An arginine, flanked on its strand by a glycine and an isoleucine, was the landmark of this site on HesB, an Fe-S cluster assembly protein from Nocardioides. Our binder was an antibody Fv, and we tried substitutions round by round on the best design so far, the template. Every structure and every change in binding came from a computer prediction, with nothing measured at the bench.

The target sequence was: MLTMTENARDILRKIPDQPDQPAGAGLRIARSRGSRSTFTTALADAPRRGDEIVDHDGARVFLGPVAARRFTDARLDARTDVVGRIQFVVKHGS

The starting antibody was: VH: EVQLVQSGAELKKPGESLKISCKASGYDFDLYTIVWVRQMPGEGLEWMGSINPAESITRYSLSFEGRVTFSVDKSTTTAYLQWSSLKVSDSAIYYCAREPAIISPDNRFQPWGQGTLVTVSS VL: DIVMTQSPSSLSASVGDRVTITCRASQSISSFLNWYQQKPGKAPKVLIYAASSLQSGIPSRFSGSGSGSHFTLTISSLQPEDFATYYCQELYNLYHSTFGQGTKVEIK

Backbone model:
């Protein structure tokens, strides 16, 4: 099961509350096309068919089928980088 | 409604200081960066840099670093662009725009402010 | 820095024509490319994001394609209200963003 840090949950809970975002919006994690075995993260209006949905009190993550298998025991975090951007990082447990 | 409303046109002389504003409303100010874009008369769009209001982290284009300062007032959800000493070559339209702070391939500048015309002449 | 080059710099076309504008990046930017429209005296507005995704509220005659370093904006049937300047923008660089120089589209 994918877990989330408090910082990741706090940010993701705010996404569907933004007036130009759908109420079902969340972060989608899926296999990146055309790139080495990498995954992309992107805001999405809704899950796609076949996505696994992880919802921690309104913090929503949509896992594509490959991501759902890959990140079973992983932890999602959010970090603000040196240029003021928020990056989501997924790490496997210890 | 998500809006960015900019301060009115400015007529200034070389050497004067100037601070123009971009008032944000209708969204969570801390989830988005404010970007500044210059458009010189008859020319294209030029990215000047951005500010993350949550931590006041700034990033300047190399062409503008040391020339301008970005700031925010979180209590009024207002971003500012300022010059300490204007030049005639600073005459342009200056836009603010909003970009999500979350890195995503879907990111774009939306909405834009209406622009502030700055004219610097002797 | 990533250099974004649009072509043509300007074009003139008739209502109903298919119009194609290209944007080339000096390095691969994956699909991190947006298209904006700016009408005289107005702020830009987004048409296309992520290379090919149509912004809500934009007519379906606008489409975007490409990935890597070559991108195309297409207007399938030019309308009088499409008189404007069009800009591509890369959002691949985390420290920077770059606009193309613009393409002015004139009707007639």
């Amino acid at each position: 099961m994918l877990t989330m840090t408090e910082n990741a949950r706090d940010i993701l809970r705010k996404i569907p509350d933004q007036p130009d975002q759908p109420a079902g919006a969340g972060l989608r994690i899926a296999r990146s096309r055309g790139s080495r075995s990498t995954f992309t993260t992107a805001l999405a209006d809704a899950p796609r068919r076949g996505d696994e949905i992880v919802d921690h009190d309104g913090a929503r993550v949509f896992l594509g089928p490959v991501a759902a298998r890959r990140f079973t025991d992983a932890r999602l975090d959010a970090r603000t980088d040196v240029v003021g951007r928020i990056q989501f990082v997924v790490k496997h447990g210890s | 409604e998500v809006q960015l409303v900019q301060s009115g046109a400015e007529l200034k002389k070389p050497g004067e200081s100037l601070k123009i504003s971009c008032k944000a409303s209708g969204y969570d100010f801390d989830l988005y960066t404010i970007v500044w874009v210059r458009q010189m008369p008859g020319e294209g769009l030029e990215w000047m840099g951005s500010i993350n209001p949550a931590e006041s982290i700034t990033r300047y284009s190399l062409s503008f670093e040391g020339r301008v300062t970005f700031s925010v007032d979180k209590s009024t959800t207002t971003a500012y662009l300022q010059w300490s000493s204007l030049k005639v070559s600073d005459s342009a339209i200056y836009y603010c725009a909003r970009e999500p702070a979350i890195i995503s391939p879907d990111n774009r500048f939306q909405p834009w402010g209406q622009g502030t015309l700055v004219t610097v002449s002797s | 820095d990533i250099v974004m080059t649009q072509s043509p710099s300007s074009l003139s076309a008739s209502v109903g024509d298919r119009v194609t504008i290209t944007c080339r990046a000096s390095q691969s930017i994956s699909s991190f490319l947006n298209w904006y429209q700016q009408k005289p005296g107005k702020a830009p507005k987004v048409l296309i994001y992520a290379a090919s995704s149509l912004q809500s509220g934009i007519p379906s005659r606008f489409s975007g394609s490409g990935s890597g370093s070559h991108f195309t904006l297409t207007i399938s049937s030019l309308q009088p209200e499409d008189f404007a300047t069009y800009y591509c923008q890369e959002l691949y660089n985390l420290y920077h963003s770059t606009f193309g120089q613009g393409t002015k589209v004139e009707i007639k």

Antibody residues carry H: or L: for the heavy or light chain, numbered sequentially along each, and target residues have no prefix. In the starting model, CDR-H3 lay along the strand bearing that arginine, Arg85, and reached over to Leu43. CDR-H2 covered Thr80, Val83 and Gly84, while CDR-H1 met Lys14 on a helix and Gln18 in the loop beyond it.

We began with H:Gly26→Gln/H:Pro105→Leu, which was predicted to bind far worse. H:Gly26 had grazed Pro19 and H:Pro105 had rested on Ala42, but the variant could not be placed reliably. Glycine and proline both shape loops in unusual ways, so either replacement might have disturbed the backbone.

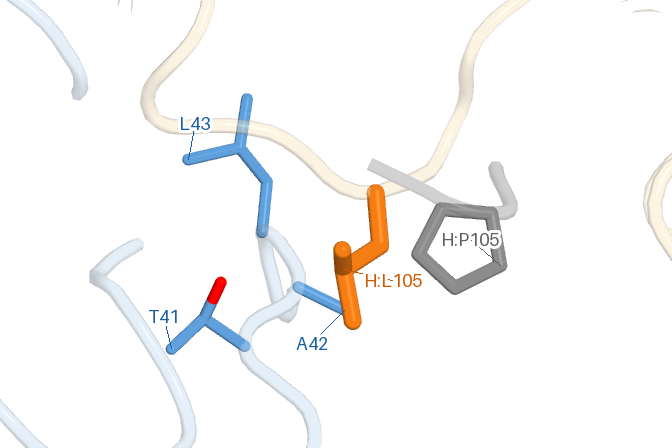
H:Pro105→Leu, laid onto the earlier pose near Thr41, Ala42 and Leu43, with the old side chain gray, the new one orange and target residues blue. In every panel, a dashed line is a polar contact in that particular model; some don't hold up in repeat predictions, and the text doesn't count them.

H:Tyr27→Asp was also predicted to be severely damaging. The tyrosine had only brushed Gln18 and Pro19, and the aspartate variant gave no trustworthy complex. Such light contact hardly explained the loss; perhaps the ring supported CDR-H1 itself.

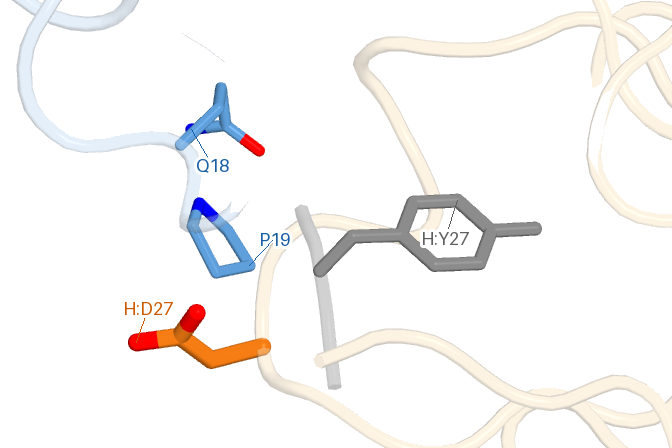
H:Tyr27→Asp, superimposed on the earlier pose beside Gln18 and Pro19.

With H:Ile102→Leu, the antibody was predicted to bind worse. The isoleucine had nestled among Leu43, Ile86 and Phe88, whereas the leucine variant's position was uncertain. Since the two are isomers, this hydrophobic patch seemed to care about where a side chain branched.

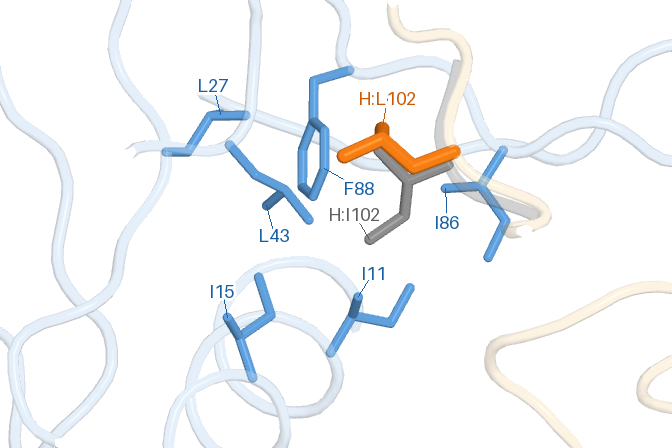
H:Ile102→Leu among target residues including Leu43, Ile86 and Phe88.

Round four, H:Ile103→Pro/H:Asp106→Asn, was predicted to be advantageous and became the template. H:Ile103 had lain against Arg85 and Gln87, with a backbone hydrogen bond to Ile86; the proline instead made a backbone bond with Leu43. The light touch at H:106 moved from Leu43 to Asp45, and H:Tyr32 gained packing on Asp20. A stiffer loop might have helped, as might shedding a negative charge near Asp45, but the two could not be separated.

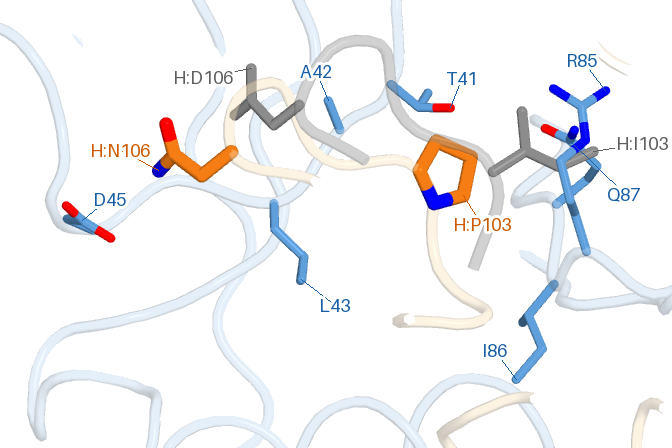
H:Ile103→Pro/H:Asp106→Asn with Leu43, Asp45, Arg85, Ile86 and Gln87.

Next, H:Tyr27→Met/H:Glu55→Ser was predicted to bind worse. Methionine still skimmed Gln18 but no longer Pro19, and serine, like the glutamate, scarcely reached Thr80. Elsewhere, H:Tyr32 let go of Asp20 and H:Ile102 of Ile15, losses that a new salt bridge from H:Asp30 to Lys14 apparently did not offset.

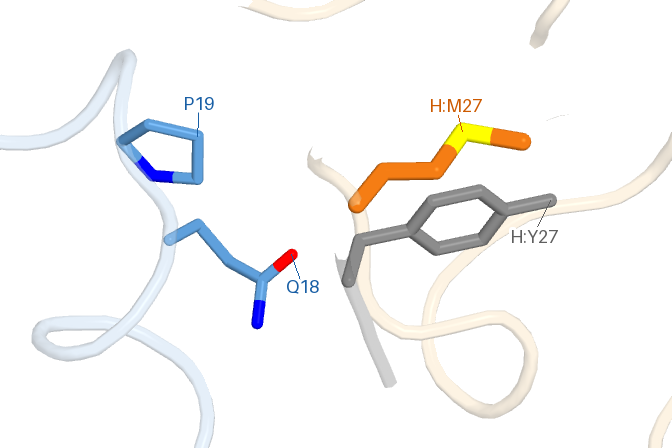
H:Tyr27→Met next to Gln18 and Pro19.

The pair H:Asn52→Leu/H:Pro103→Asn was predicted to be tolerated, with no real gain, so the template stayed. Leucine kept the packing on Gly84 but could not hydrogen-bond to its backbone. H:Asn103 traded the backbone bond with Leu43 for one with Ile86, packed on Arg85 and Gln87, and hydrogen-bonded to the latter. H:Tyr32 again lost Asp20, so gains and losses may have cancelled.

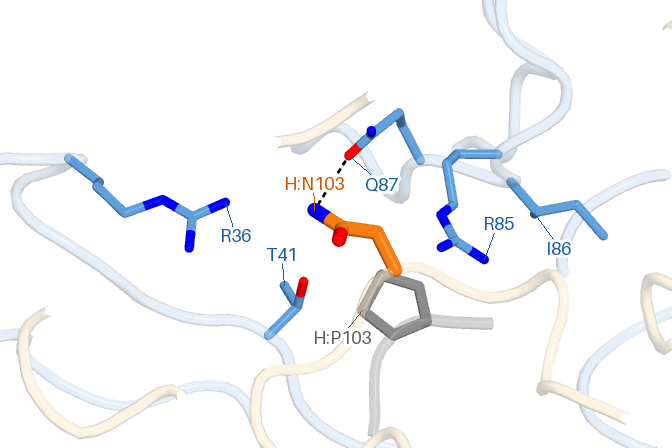
H:Pro103→Asn alongside Arg85, Ile86 and Gln87.

Much worse binding was predicted for H:Tyr32→Leu/H:Ile57→Gly. The tyrosine had packed on Gln18 and Asp20 and hydrogen-bonded to Asp20, while the isoleucine had covered Thr80, Val83 and Gly84. No dependable complex emerged. Leucine lacks the hydroxyl and glycine has no side chain, so both ends of the interface plausibly suffered.

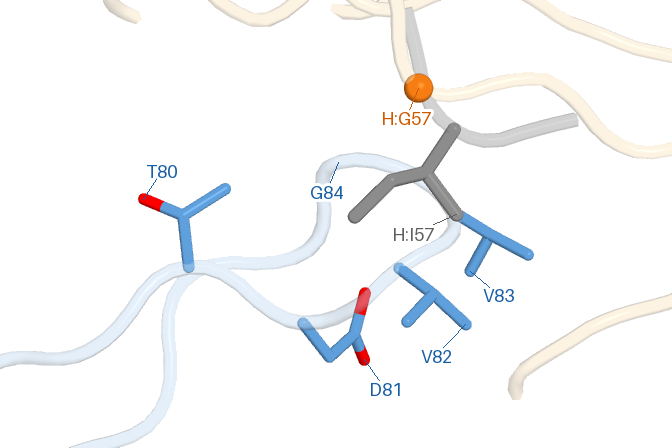
H:Ile57→Gly facing Thr80, Val83 and Gly84.

In round eight, H:Leu31→Phe was predicted to be highly damaging. Leucine had fitted against Lys14 and Gln18, and with phenylalanine the antibody found no convincing placement. A broad, rigid ring was probably too much for the space beside the helix.

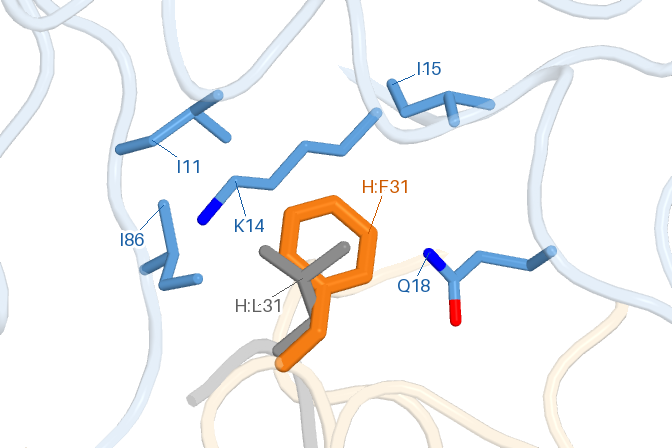
H:Leu31→Phe near Ile11, Lys14, Ile15 and Gln18.

The variant carrying H:Ala101→Tyr was predicted to bind far worse. Alanine had sat against Ile86, joined to it by a hydrogen bond between backbones, and the tyrosine left the binding mode unresolved. Where two main chains came this close, there was presumably little room for bulk.

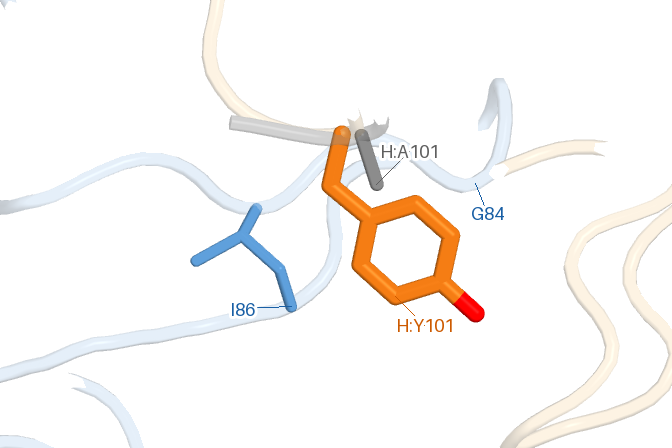
H:Ala101→Tyr beside Gly84 and Ile86.

Then came H:Asp28→Pro/H:Arg59→Trp, predicted to bind much worse. H:Asp28 had packed on Lys14 and Gln18 and hydrogen-bonded to Gln18 through both backbone and side chain. Proline, with neither an amide hydrogen nor a polar side chain, kept only the packing on Gln18. Tryptophan added Val82 to the arginine's contact with Val83, but H:Ile57 lost Val83 and H:Tyr32 lost Asp20. The missing hydrogen bonds offered one explanation, though either substitution could have been responsible.

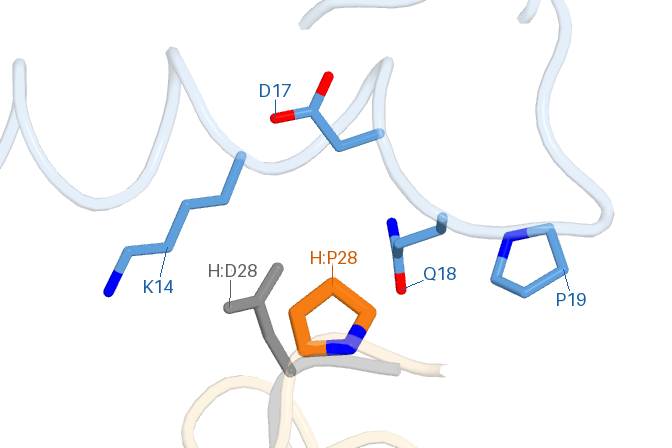
H:Asp28→Pro with Lys14, Gln18 and Pro19.

H:Ser104→Thr/L:His96→Pro was predicted to bind better, and we carried both forward. Threonine packed on Leu43 just as serine had, and neither residue at L:96 held a steady contact with the target. The contacts therefore left the gain unexplained; an extra methyl group near Leu43 or a firmer CDR-L3 were both possibilities.

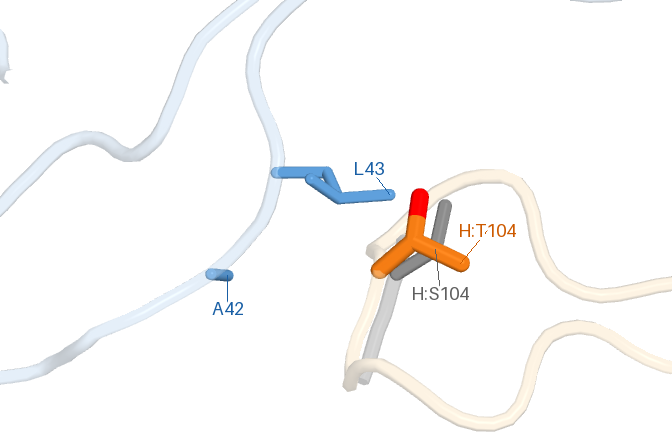
H:Ser104→Thr against Ala42 and Leu43.

On this template, H:Ala101→Met was predicted to be very damaging. Yet methionine kept both the backbone bond and the packing with Ile86, and H:Glu55 even gained a hydrogen bond to Thr80. Nothing in those contacts accounted for the drop, but together with the tyrosine result it suggested that H:101 needed to stay small.

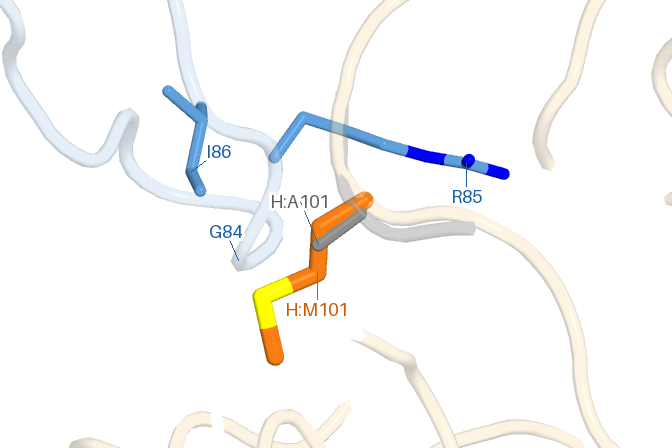
H:Ala101→Met beside Gly84, Arg85 and Ile86.

Better binding was predicted for H:Thr33→Leu, which gave us a new template. Threonine had just reached Gly84, and leucine lightly touched Arg85 as well. Around it, H:Glu99 regained a salt bridge to Arg85 seen in the starting model, the backbone of H:Pro100 hydrogen-bonded to that arginine, and H:Glu55 bonded to Thr80. The leucine may have worked indirectly, settling Arg85 among its polar partners.

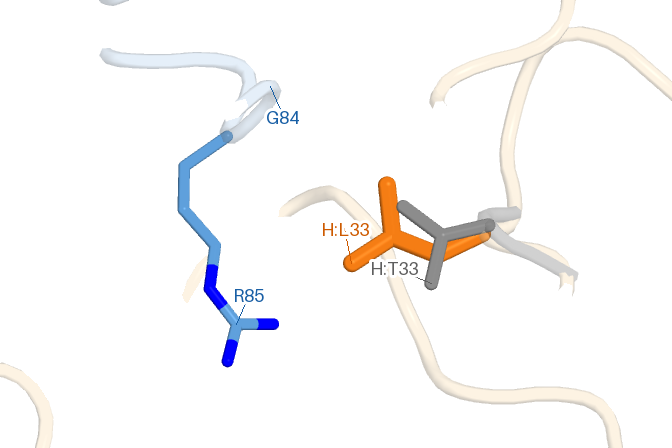
H:Thr33→Leu near Gly84 and Arg85.

In round fourteen, H:Arg98→Lys/L:Leu91→Tyr was predicted to be neutral and was not kept. Lysine preserved the salt bridge with Asp20, suggesting that either positive side chain could serve. L:91 had no stable contact with the target before or after.

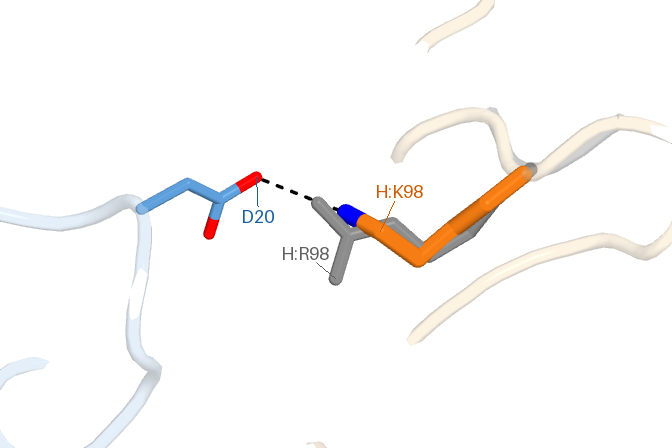
H:Arg98→Lys opposite Asp20.

L:Tyr92→Phe/L:Asn93→Ser was predicted to bind about as well as the template, which we retained. Neither CDR-L3 position engaged the target consistently in either version, which probably explained why these modest changes mattered so little.

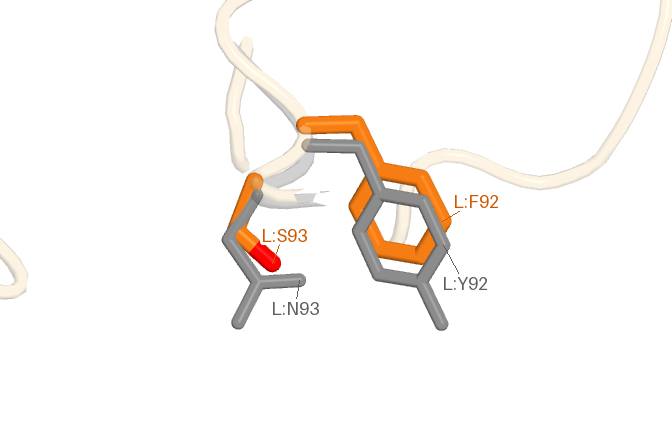
L:Tyr92→Phe/L:Asn93→Ser, with no target residue near enough to be shown.

For H:Ile57→Thr/H:Pro100→Glu, the prediction was far worse binding. Threonine held on to Val83 and Gly84 but lost Thr80, while glutamate kept the proline's backbone bond to Arg85. The hydrogen bonds from H:Tyr32 to Asp20 and from H:Glu55 to Thr80 both disappeared. Less hydrophobic cover at H:57, a looser CDR-H3, or both could have been the cause.

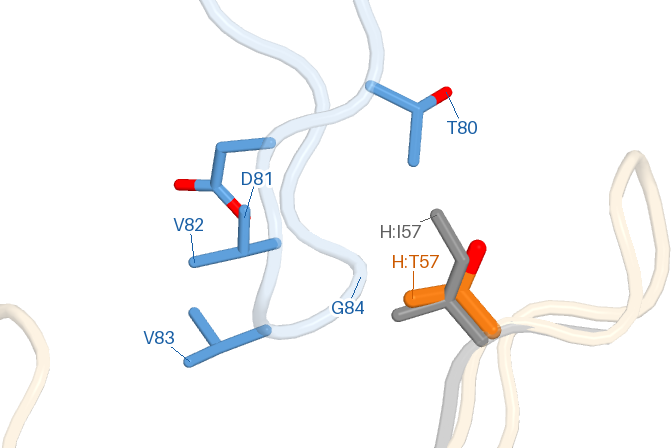
H:Ile57→Thr facing Thr80, Val83 and Gly84.

H:Arg98→Asn/H:Asn107→Tyr was predicted to be damaging. The short, neutral asparagine gave up the salt bridge to Asp20, while the tyrosine packed on Arg85, which H:Asn107 had only grazed. H:Asp28 also lost a salt bridge with Lys14, and H:Ile102 left Phe88. Given that lysine had been tolerated at H:98, the lost charge was a likely contributor, though it was not tested alone.

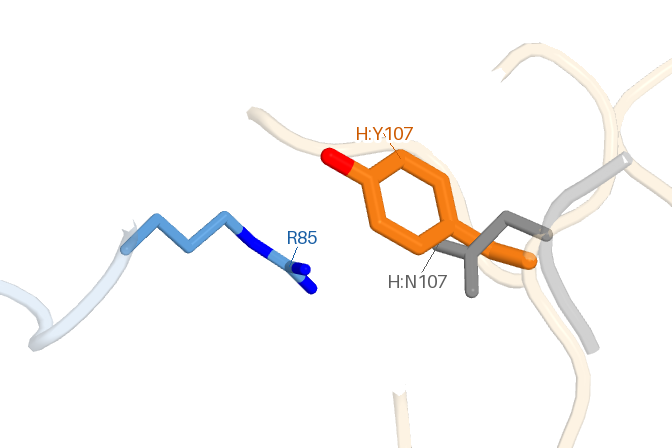
H:Asn107→Tyr beside Arg85.

With H:Tyr32→His/H:Glu55→His, we saw a design predicted to bind worse. H:His32 only skimmed Gln18, giving up the tyrosine's packing there and its hold on Asp20. H:His55 lay against Thr80 without the glutamate's hydrogen bond. Histidine is polar, but it apparently lacked the reach or geometry to stand in for either residue.

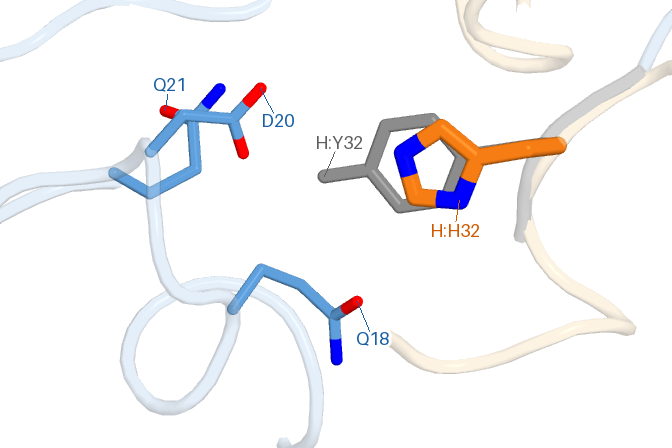
H:Tyr32→His near Gln18, Asp20 and Gln21.

The best design overall was thus the template from round thirteen, carrying H:Thr33→Leu/H:Ile103→Pro/H:Ser104→Thr/H:Asp106→Asn/L:His96→Pro. It was predicted to bind far better than the starting antibody, through a confidently modelled interface dominated by the heavy chain.

Its sequence was: VH: EVQLVQSGAELKKPGESLKISCKASGYDFDLYLIVWVRQMPGEGLEWMGSINPAESITRYSLSFEGRVTFSVDKSTTTAYLQWSSLKVSDSAIYYCAREPAIPTPNNRFQPWGQGTLVTVSS VL: DIVMTQSPSSLSASVGDRVTITCRASQSISSFLNWYQQKPGKAPKVLIYAASSLQSGIPSRFSGSGSGSHFTLTISSLQPEDFATYYCQELYNLYPSTFGQGTKVEIK

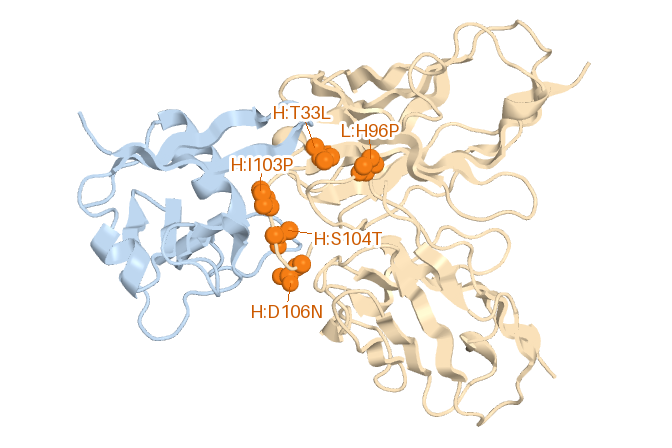
The whole final complex, with the target pale blue, the antibody pale orange and side chains that differ from the start as orange spheres.

So what did this target want? At the centre, the predictions favored a CDR-H3 that paired its backbone with Ile86 and Leu43. That meant a small alanine at H:101 and an isoleucine at H:102 to fill the patch formed by Ile15, Leu43, Ile86 and Phe88. Proline at H:103 and threonine at H:104 suited the Leu43 side, although each arrived with a companion substitution, and asparagine at H:103 was tolerated in another pair.

Around that core, the favored designs answered charge with charge: H:Glu99 for Arg85, H:Asp28 for Lys14, and arginine or lysine at H:98 for Asp20. They had leucine at H:33 beside Arg85, leucine at H:31 against the helix, and a tyrosine at H:32 long enough to hydrogen-bond with Asp20. Over Thr80, Val83 and Gly84, they placed a hydrophobic H:Ile57, with H:Glu55 and H:Asn52 supplying hydrogen bonds.

The predictions argued most directly against bulk at H:101, phenylalanine at H:31, leucine at H:102 and aspartate in place of H:Tyr27. With less certainty, because the substitutions came in pairs, they disfavored shrinking H:57, replacing H:Tyr32, putting proline at H:28 or removing the charge at H:98. Extra bulk against the target was no guarantee of better predicted binding, and even a well-placed hydrophobic residue seemed to need the right shape.